Interviewer: An arginine stands out on a loop of our target, barstar from Actinomycetes, and a 63-residue minibinder is modelled against it.

The target is: MELSEREYFAAVGTRPGMYVSRPSFLTLSAFVTGYGECAARHGAGALDGWREWLIARSGKQDSPSIWWALVLDIAFPNGWTDPSDLGPADEAHAVEALFELLDEFLARVNTA

The starting binder is: MTKKEKKEELHSEMGKVYFALVGYLFRKYKGDFKKFQKESDKLFKLFHKIADKLDKEIDKLPN

Folding the sequences together gives this model.
């Protein structure tokens, strides 16, 4: 009955145009950031540990990267350039990676 | 317009309606966040079921 965070983000990833205008990796990253900030301000903690989980997942212990940069590191292990200027195929891959990683994270921490 | 582009336009228009209805539910259940959340979750699931059906109808269109 109750909608889980995992179910919510799976649906967002399926039809991101329902949630943001002109869906892109950066607009969807902003959506996720805003969601997490709102949850944190209200003590819900829906995405608590997300950045730390991405650091562990990426292996980037020495870098203070913002969380969406960690997603790009995982999505493009050979390197990436400007996320505001990705080609269409790279953009689609980055967005797919974002929601796949969110799903993986939410499956692991939902029991906490 | 490609079928992909038609679906993108559909999802954008559905989003406008969805958030208008979420706003309506918020005003209706002001002061009862649990009731609002429960009803908005139902709306969320309904809209994605509708989108599933409409995506399939777009797939049936001639190229």
């Amino acid at each position: 009955m109750e909608l889980s965070e995992r179910e919510y983000f799976a649906a967002v990833g399926t039809r991101p145009g329902m949630y943001v205008s002109r869906p892109s990796f950066l607009t969807l990253s902003a959506f996720v950031t805003g969601y997490g900030e709102c949850a944190a301000r209200h003590g819900a903690g829906a995405l608590d540990g997300w950045r730390e989980w991405l650091i562990a997942r990426s292996g980037k212990q020495d870098s203070p990267s913002i969380w969406w940069a960690l997603v790009l590191d995982i999505a493009f292990p050979n390197g990436w350039t400007d996320p505001s200027d990705l080609g269409p195929a790279d953009e689609a891959h980055a967005v797919e990676a974002l929601f796949e990683l969110l799903d993986e994270f939410l499956a692991r921490v939902n029991t906490a | 317009m490609t079928k992909k582009e038609k679906k993108e336009e559909l999802h954008s228009e559905m989003g406008k309606v969805y958030f208008a209805l979420v706003g309506y539910l918020f005003r209706k259940y002001k002061g009862d966040f649990k009731k609002f959340q429960k009803e908005s979750d139902k709306l969320f699931k309904l809209f994605h079921k509708i989108a599933d059906k409409l995506d399939k109808e777009i797939d049936k269109l001639p190229n």

How do they meet?

Designer: That arginine, target Arg15, forms salt bridges with Asp52 and Asp55 on the binder's second helix, which also lies along target Leu3, Tyr8, Ala11, Met18 and Tyr19. The first helix adds contacts from His11 and Phe19. All structures and outcomes here are computed, not measured. Each design builds on the running best, and its edits carry forward only if it improves on it.

Interviewer: Binder Phe44, on the second helix, rests against target Leu3, Tyr8, Ala11 and Tyr19. Imagine changing only Phe44 to Ala. How would affinity compare?

Designer: Lower than the start, by prediction. Alanine merely grazes target Tyr19, probably leaving empty the hydrophobic space the ring fills.

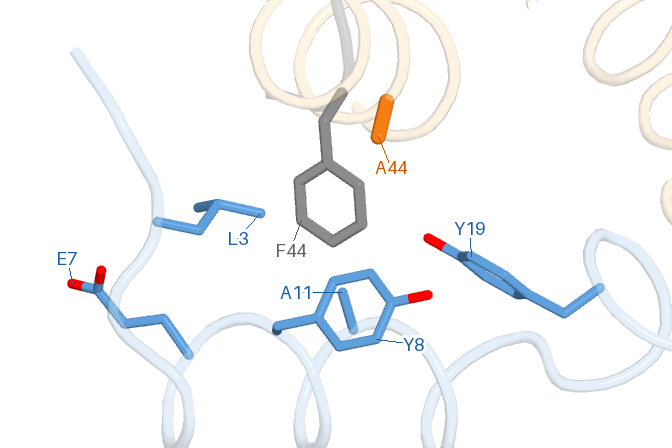
Phe44 to Ala, with the old side chain gray, the new one orange, and target Leu3, Tyr8, Ala11 and Tyr19 blue. Each close-up shows one of several predicted models, with close polar atoms joined by dashes; the text follows the consensus of the predictions, so the two can differ.

Interviewer: One turn along, binder His48 touches target Ala11, Arg15, Met18 and Tyr19, hydrogen bonding to the arginine and tyrosine. True or false: His48 to Asn would favor binding.

Designer: True, as predicted, and this becomes the running best. Asparagine keeps only the bond to target Tyr19, but binder His11 and Met14 now reach target Met18, and binder Tyr18 reaches target Tyr19. A smaller polar residue may let the first helix settle closer.

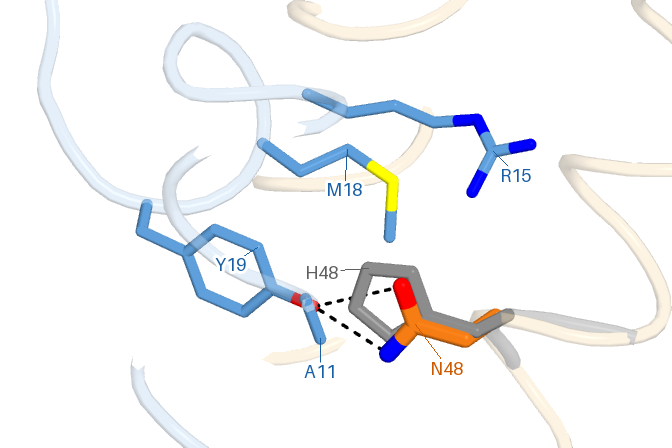
His48 to Asn, with target Ala11, Arg15, Met18 and Tyr19.

Interviewer: Binder Phe19 and Asn48 contact target Tyr19, Lys45 touches target Leu3, and Asp55 pairs with target Arg15. Categorise Phe19 to Gln, Lys45 to Leu, Asn48 to Glu and Asp55 to Arg together: affinity-enhancing, reducing or neutral?

Designer: Strongly reducing, in the prediction, with no reliable placement of the binder. Repulsion between the new arginine and target Arg15 is plausible, but no single edit can be blamed.

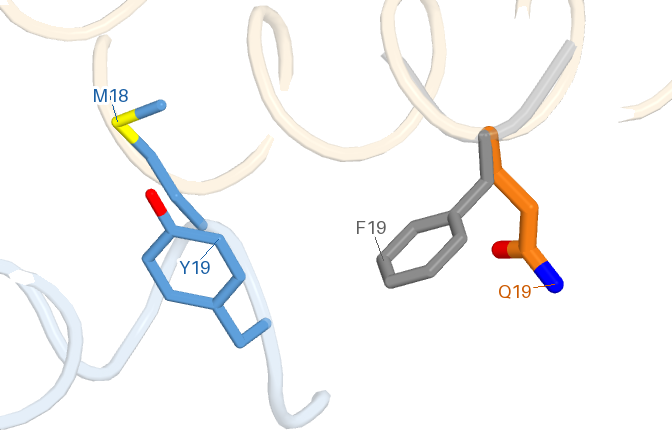
Phe19 to Gln, laid onto the earlier pose beside target Met18 and Tyr19.

Interviewer: Back to the ring among target Leu3, Tyr8, Ala11 and Tyr19. Does Phe44 to Tyr favor binding or disfavor it?

Designer: It heavily disfavors predicted binding. Tyrosine keeps those neighbors and adds a hydrogen bond to the backbone of target Tyr8, so the contacts don't explain the loss. Perhaps burying the hydroxyl costs more than the bond repays.

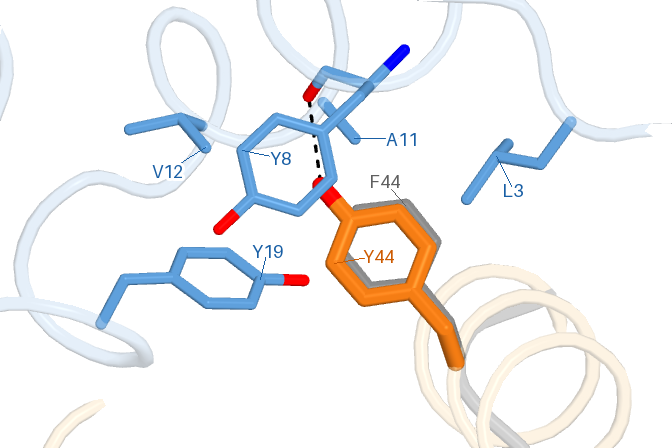
Phe44 to Tyr, with target Leu3, Tyr8, Ala11, Val12 and Tyr19.

Interviewer: Binder His11 lies against target Arg15 and Met18. What is the expected outcome of His11 to Asn?

Designer: Probably diminished binding. Asparagine touches both residues, but binder Met14 loses target Met18. The histidine ring may help seat the first helix.

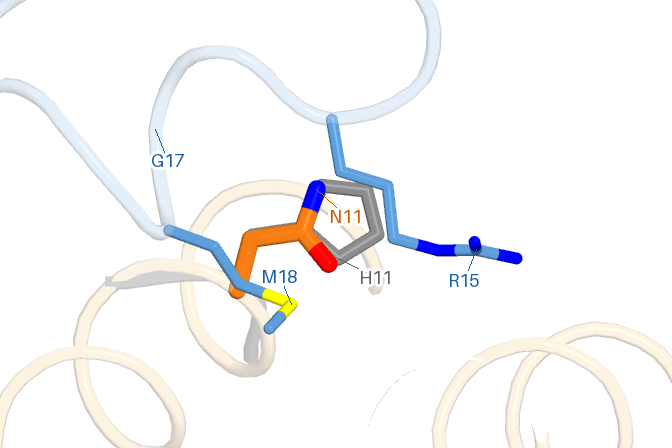
His11 to Asn, with target Arg15, Gly17 and Met18.

Interviewer: At that same spot beside target Arg15 and Met18, is His11 to Glu harmful or helpful?

Designer: Harmful, as modelled. Glutamate touches target Arg15 and Gly17 and hydrogen bonds to the glycine's backbone, but leaves target Met18 and makes no salt bridge. Both replacements reduce packing on that methionine, which may be their shared problem.

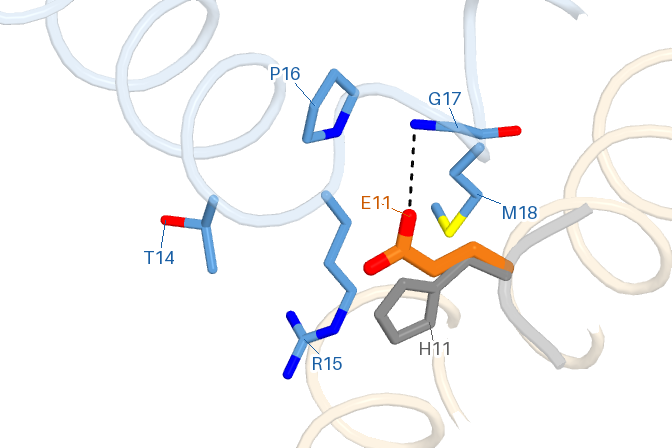
His11 to Glu, with target Thr14 through Met18.

Interviewer: Binder Asp55 has its salt bridge to target Arg15. Imagine only Asp55 to Pro. How would affinity compare?

Designer: It is predicted to be far lower, and no dependable bound arrangement emerges. Proline removes the charge and lacks the backbone hydrogen a helix uses, so either could be responsible.

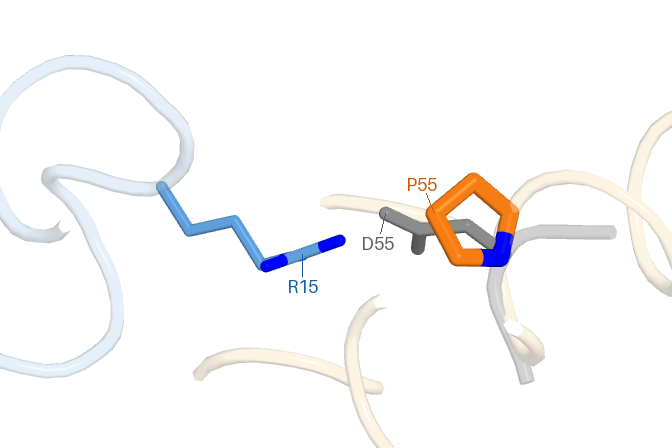
Asp55 to Pro, laid onto the earlier pose beside target Arg15.

Interviewer: On the second helix, Gln37 has no lasting target contact, and Lys45 touches target Leu3. True or false: Gln37 to Lys with Lys45 to Phe would favor binding.

Designer: True, in the prediction, and both carry forward. Phe45 spreads across target Met1, Glu2 and Leu3, while Lys37 just brushes that leucine. A broad ring plausibly suits this terminal stretch, though this design doesn't separate the edits.

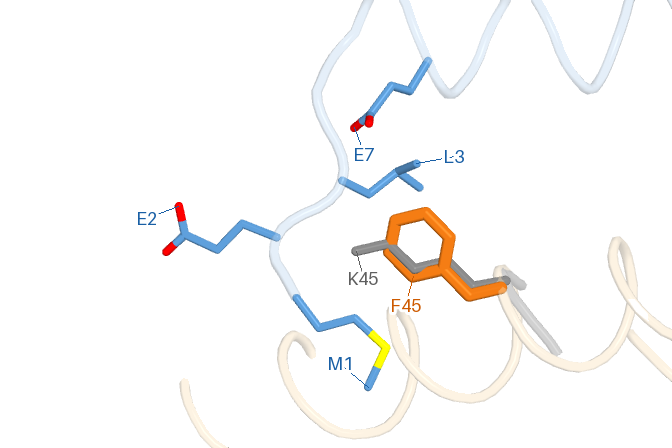
Lys45 to Phe, with target Met1, Glu2, Leu3 and Glu7.

Interviewer: Binder Phe19 leans on target Tyr19, part of the patch Phe44 covers. How would you categorise Phe19 to Gln with Phe44 to His?

Designer: Affinity-reducing, as computed. Gln19 hydrogen bonds to the backbone of target Met18, His44 to target Tyr19, and Asn48 to target Arg15. However, position 44 loses target Ala11, and binder His11 and Met14 lose target Met18. The polar bonds apparently don't compensate for the packing.

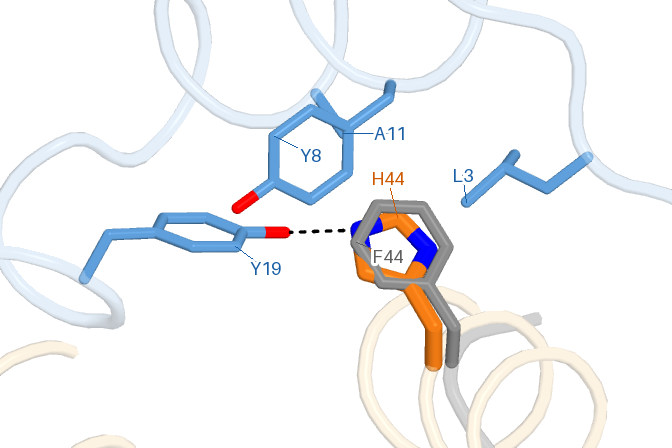
Phe44 to His, with target Leu3, Tyr8, Ala11 and Tyr19.

Interviewer: Phe47, on the second helix, touches target Met18. Does Phe47 to Trp favor binding or disfavor it?

Designer: Neither, it seems from the prediction, so Phe47 stays. Tryptophan still meets target Met18, which gains binder Ala51 as a neighbor but loses binder Met14. That may be an even trade.

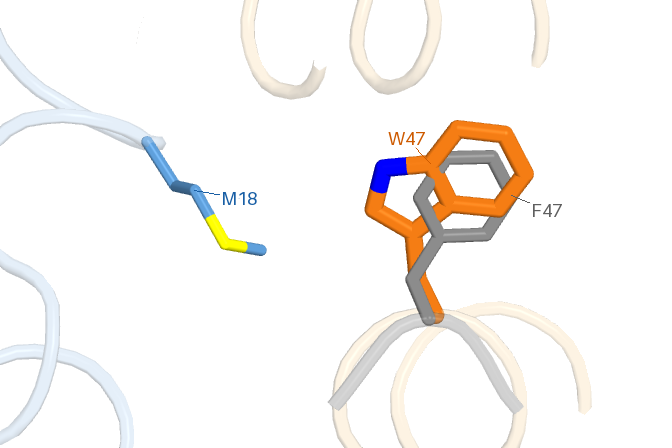
Phe47 to Trp, with target Met18.

Interviewer: Binder Phe45 covers target Met1, Glu2 and Leu3. What should we expect from Phe45 to Ala?

Designer: Weaker binding is expected. Alanine holds no steady contact with the target, which supports the idea that the ring's reach matters here.

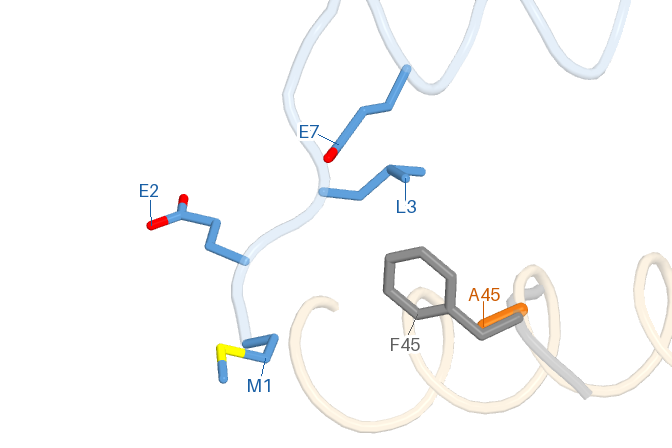
Phe45 to Ala, with target Met1, Glu2, Leu3 and Glu7.

Interviewer: Binder Phe44 occupies the patch around target Tyr8, and Asp52 pairs with target Arg15. Is Phe44 to Tyr with Asp52 to Ser harmful or helpful?

Designer: Very harmful to the modelled complex. Tyrosine keeps the packing and bonds to the backbones of target Glu7 and Tyr8, while serine hardly reaches the arginine. Since the tyrosine edit is very costly alone, the price of losing the salt bridge is unclear.

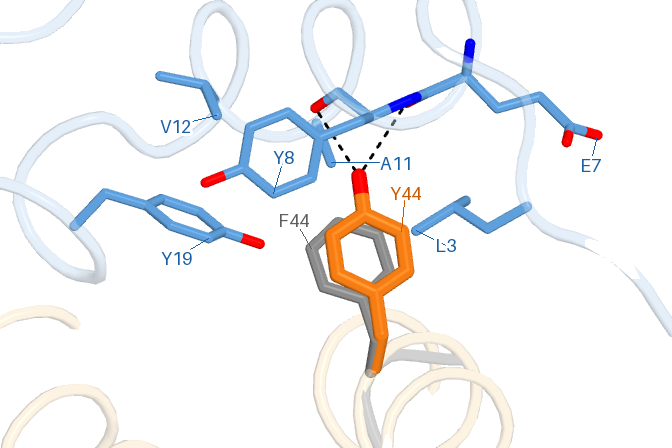
Phe44 to Tyr, with target Leu3, Glu7, Tyr8, Ala11 and Tyr19.

Interviewer: Binder Asn48 hydrogen bonds to target Tyr19. Imagine just Asn48 to Leu. How would affinity compare?

Designer: Predicted affinity is lower. Leucine rests on target Ala11 without that bond, and binder His11 loses target Met18. The two side chains are similar in size, so polarity seems to matter as well as compactness.

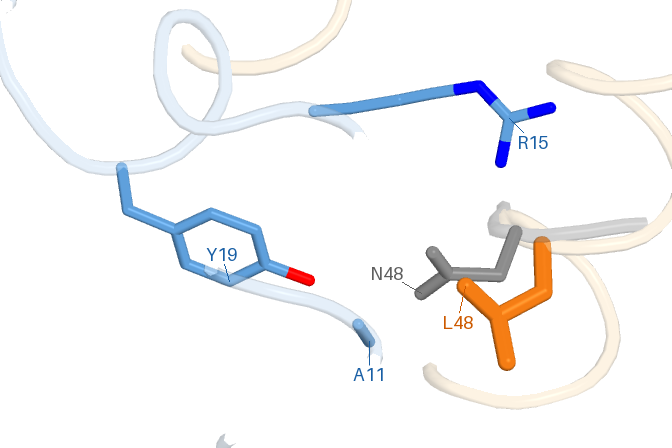
Asn48 to Leu, with target Ala11, Arg15 and Tyr19.

Interviewer: Binder Asp41 touches target Leu3 and bonds to its backbone, one turn from Phe44 in its hydrophobic patch. True or false: Asp41 to Phe with Phe44 to Met would favor binding.

Designer: False; predicted binding falls sharply. Phe41 touches target Leu3, Glu5 and Tyr8 without the backbone bond, and Met44 keeps the patch except for target Leu3. Binder Phe33 gains target Cys38 and His42, and Lys37 forms a salt bridge with target Glu5. The losses around the leucine may outweigh those additions.

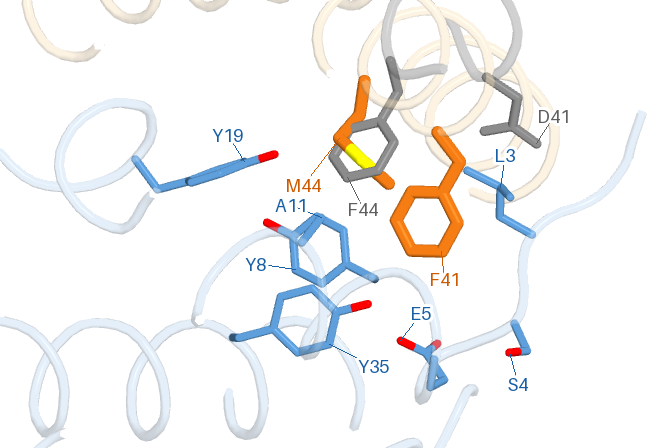
Phe44 to Met and Asp41 to Phe, with target Leu3, Glu5, Tyr8, Ala11 and Tyr19.

Interviewer: Binder Gly15 and Lys37 skim target Met18 and Leu3 respectively, Phe19 meets target Tyr19, and Ala51 meets target Arg15. Categorise Gly15 to Ala, Phe19 to Leu, Lys37 to Gln and Ala51 to Leu together.

Designer: Strongly affinity-reducing, by prediction. Binder Ala15, Tyr18 and Leu51 press on target Met18, Leu51 touches target Arg15 with a backbone hydrogen bond, and Phe45 gains target Glu7. But Leu19 and Gln37 disengage, His11 loses target Gly17, Met14 loses target Met18, and Asn48 loses its bond to target Tyr19. Extra bulk at small positions may shift the fit.

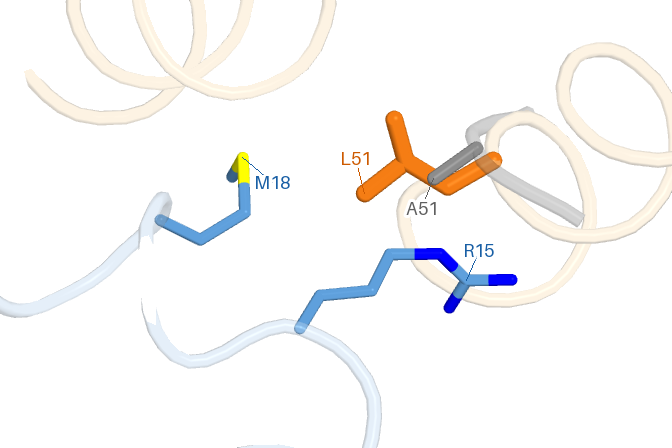
Ala51 to Leu, with target Arg15 and Met18.

Interviewer: Binder Phe45 lies over the target's first three residues, and Asn48 bonds to target Tyr19. Does Phe45 to Lys with Asn48 to His favor binding or disfavor it?

Designer: It greatly disfavors computed binding. Lysine touches target Leu3 and bonds to the backbone of target Met1, and histidine regains its original contacts, yet binder His11 and Met14 lose target Met18. This is the starting binder plus Lys37, so that lysine alone seems unable to deliver the earlier gains.

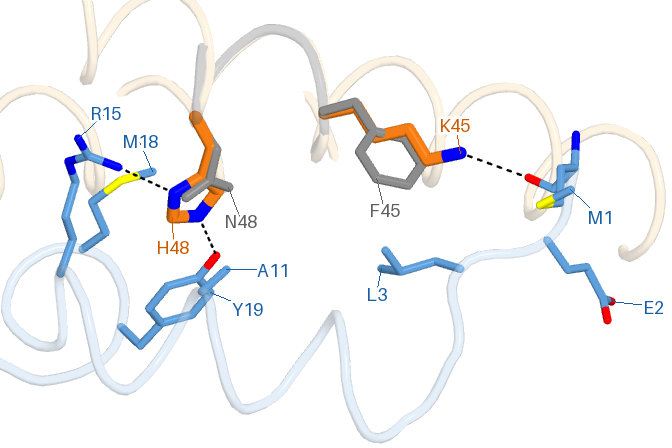
Asn48 to His and Phe45 to Lys, with target Met1, Leu3, Arg15, Met18 and Tyr19.

Interviewer: Binder Ser12 grazes target Gly17, Phe19 touches target Tyr19, Phe47 touches target Met18, and Lys53 has no steady partner on the target. What is expected from Ser12 to Tyr, Phe19 to Tyr, Phe47 to Met and Lys53 to Glu?

Designer: Improved binding is expected, and all four carry forward. Binder Tyr19 keeps the packing on target Tyr19 and adds a hydrogen bond to its backbone. Tyr12 brushes target Gly17 and Ser21, Met47 only skims target Met18, and Glu53 stays out of contact. Adding a bond while keeping the ring may help, but the credit belongs to the group.

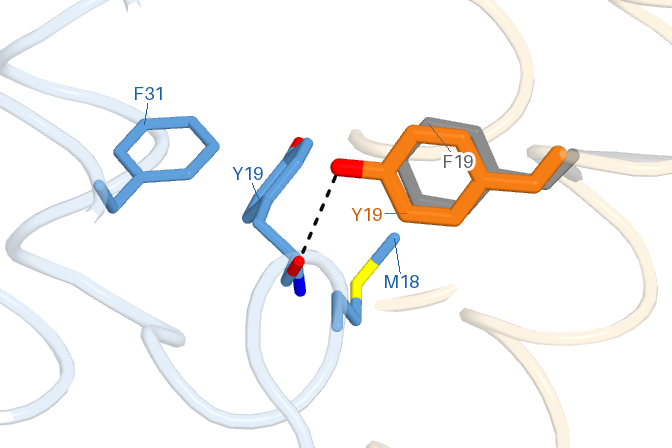
Binder Phe19 to Tyr, with target Met18, Tyr19 and Phe31.

Interviewer: Binder Tyr19 and Asn48 both bond to target Tyr19, Lys37 brushes target Glu2 and Leu3, and Met47 skims target Met18. Are Tyr19 to Asn, Lys37 to Arg, Met47 to Glu and Asn48 to Arg together harmful or helpful?

Designer: Very harmful, as modelled. Asn19 loses steady contact, while Arg37, Glu47 and Arg48 only graze target Leu3, Met18 and Arg15 respectively. Binder Tyr18 and Phe44 also lose target Tyr19, and His11 loses target Met18. Dismantling the cluster around the target's tyrosine is the likely cause.

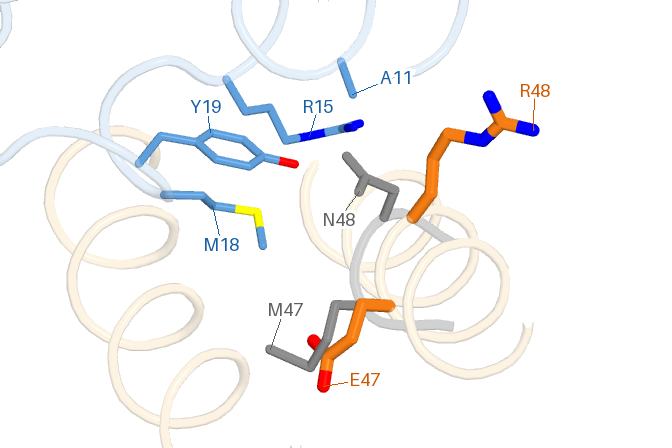
Asn48 to Arg and Met47 to Glu, with target Ala11, Arg15, Met18 and Tyr19.

Interviewer: Which design is best overall?

Designer: The one combining Ser12 to Tyr, Phe19 to Tyr, Gln37 to Lys, Lys45 to Phe, Phe47 to Met, His48 to Asn and Lys53 to Glu. It is predicted to bind far better than the start, with a confidently modelled interface.

Its sequence is: MTKKEKKEELHYEMGKVYYALVGYLFRKYKGDFKKFKKESDKLFFLMNKIADELDKEIDKLPN

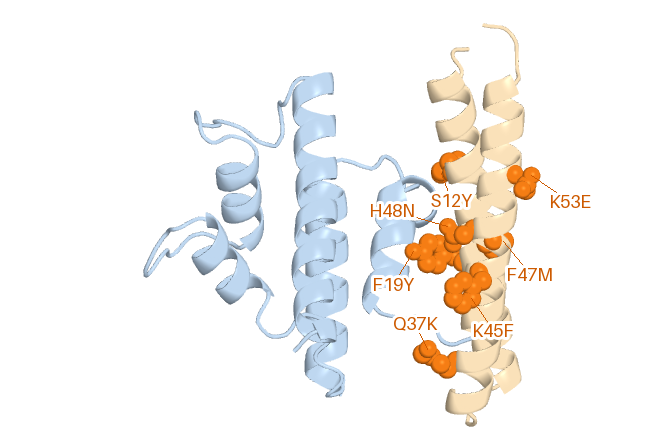
The final complex, with the target pale blue, the binder pale orange, and side chains that differ from the start as orange spheres.

Interviewer: So what does this target want from a binder?

Designer: The predictions favor phenylalanine at binder position 44, among target Leu3, Tyr8, Ala11 and Tyr19, and another at 45, over the target's N-terminus. They favor compact, polar Asn48 bonding to target Tyr19, and His11 against target Arg15, Gly17 and Met18. Single edits support each of those choices.

Less directly, they favor aromatic rings at binder positions 18 and 19 around target Tyr19, Met14 on target Met18, Asp41 at the backbone of target Leu3, and small Ala51 with acidic Asp52 and Asp55 around target Arg15.

They argue against shrinking either phenylalanine to alanine, adding a hydroxyl at 44, placing leucine or histidine at 48, or putting proline at 55. An extra hydrogen bond is no guarantee of better predicted binding, particularly when the first helix gives up packing on target Met18.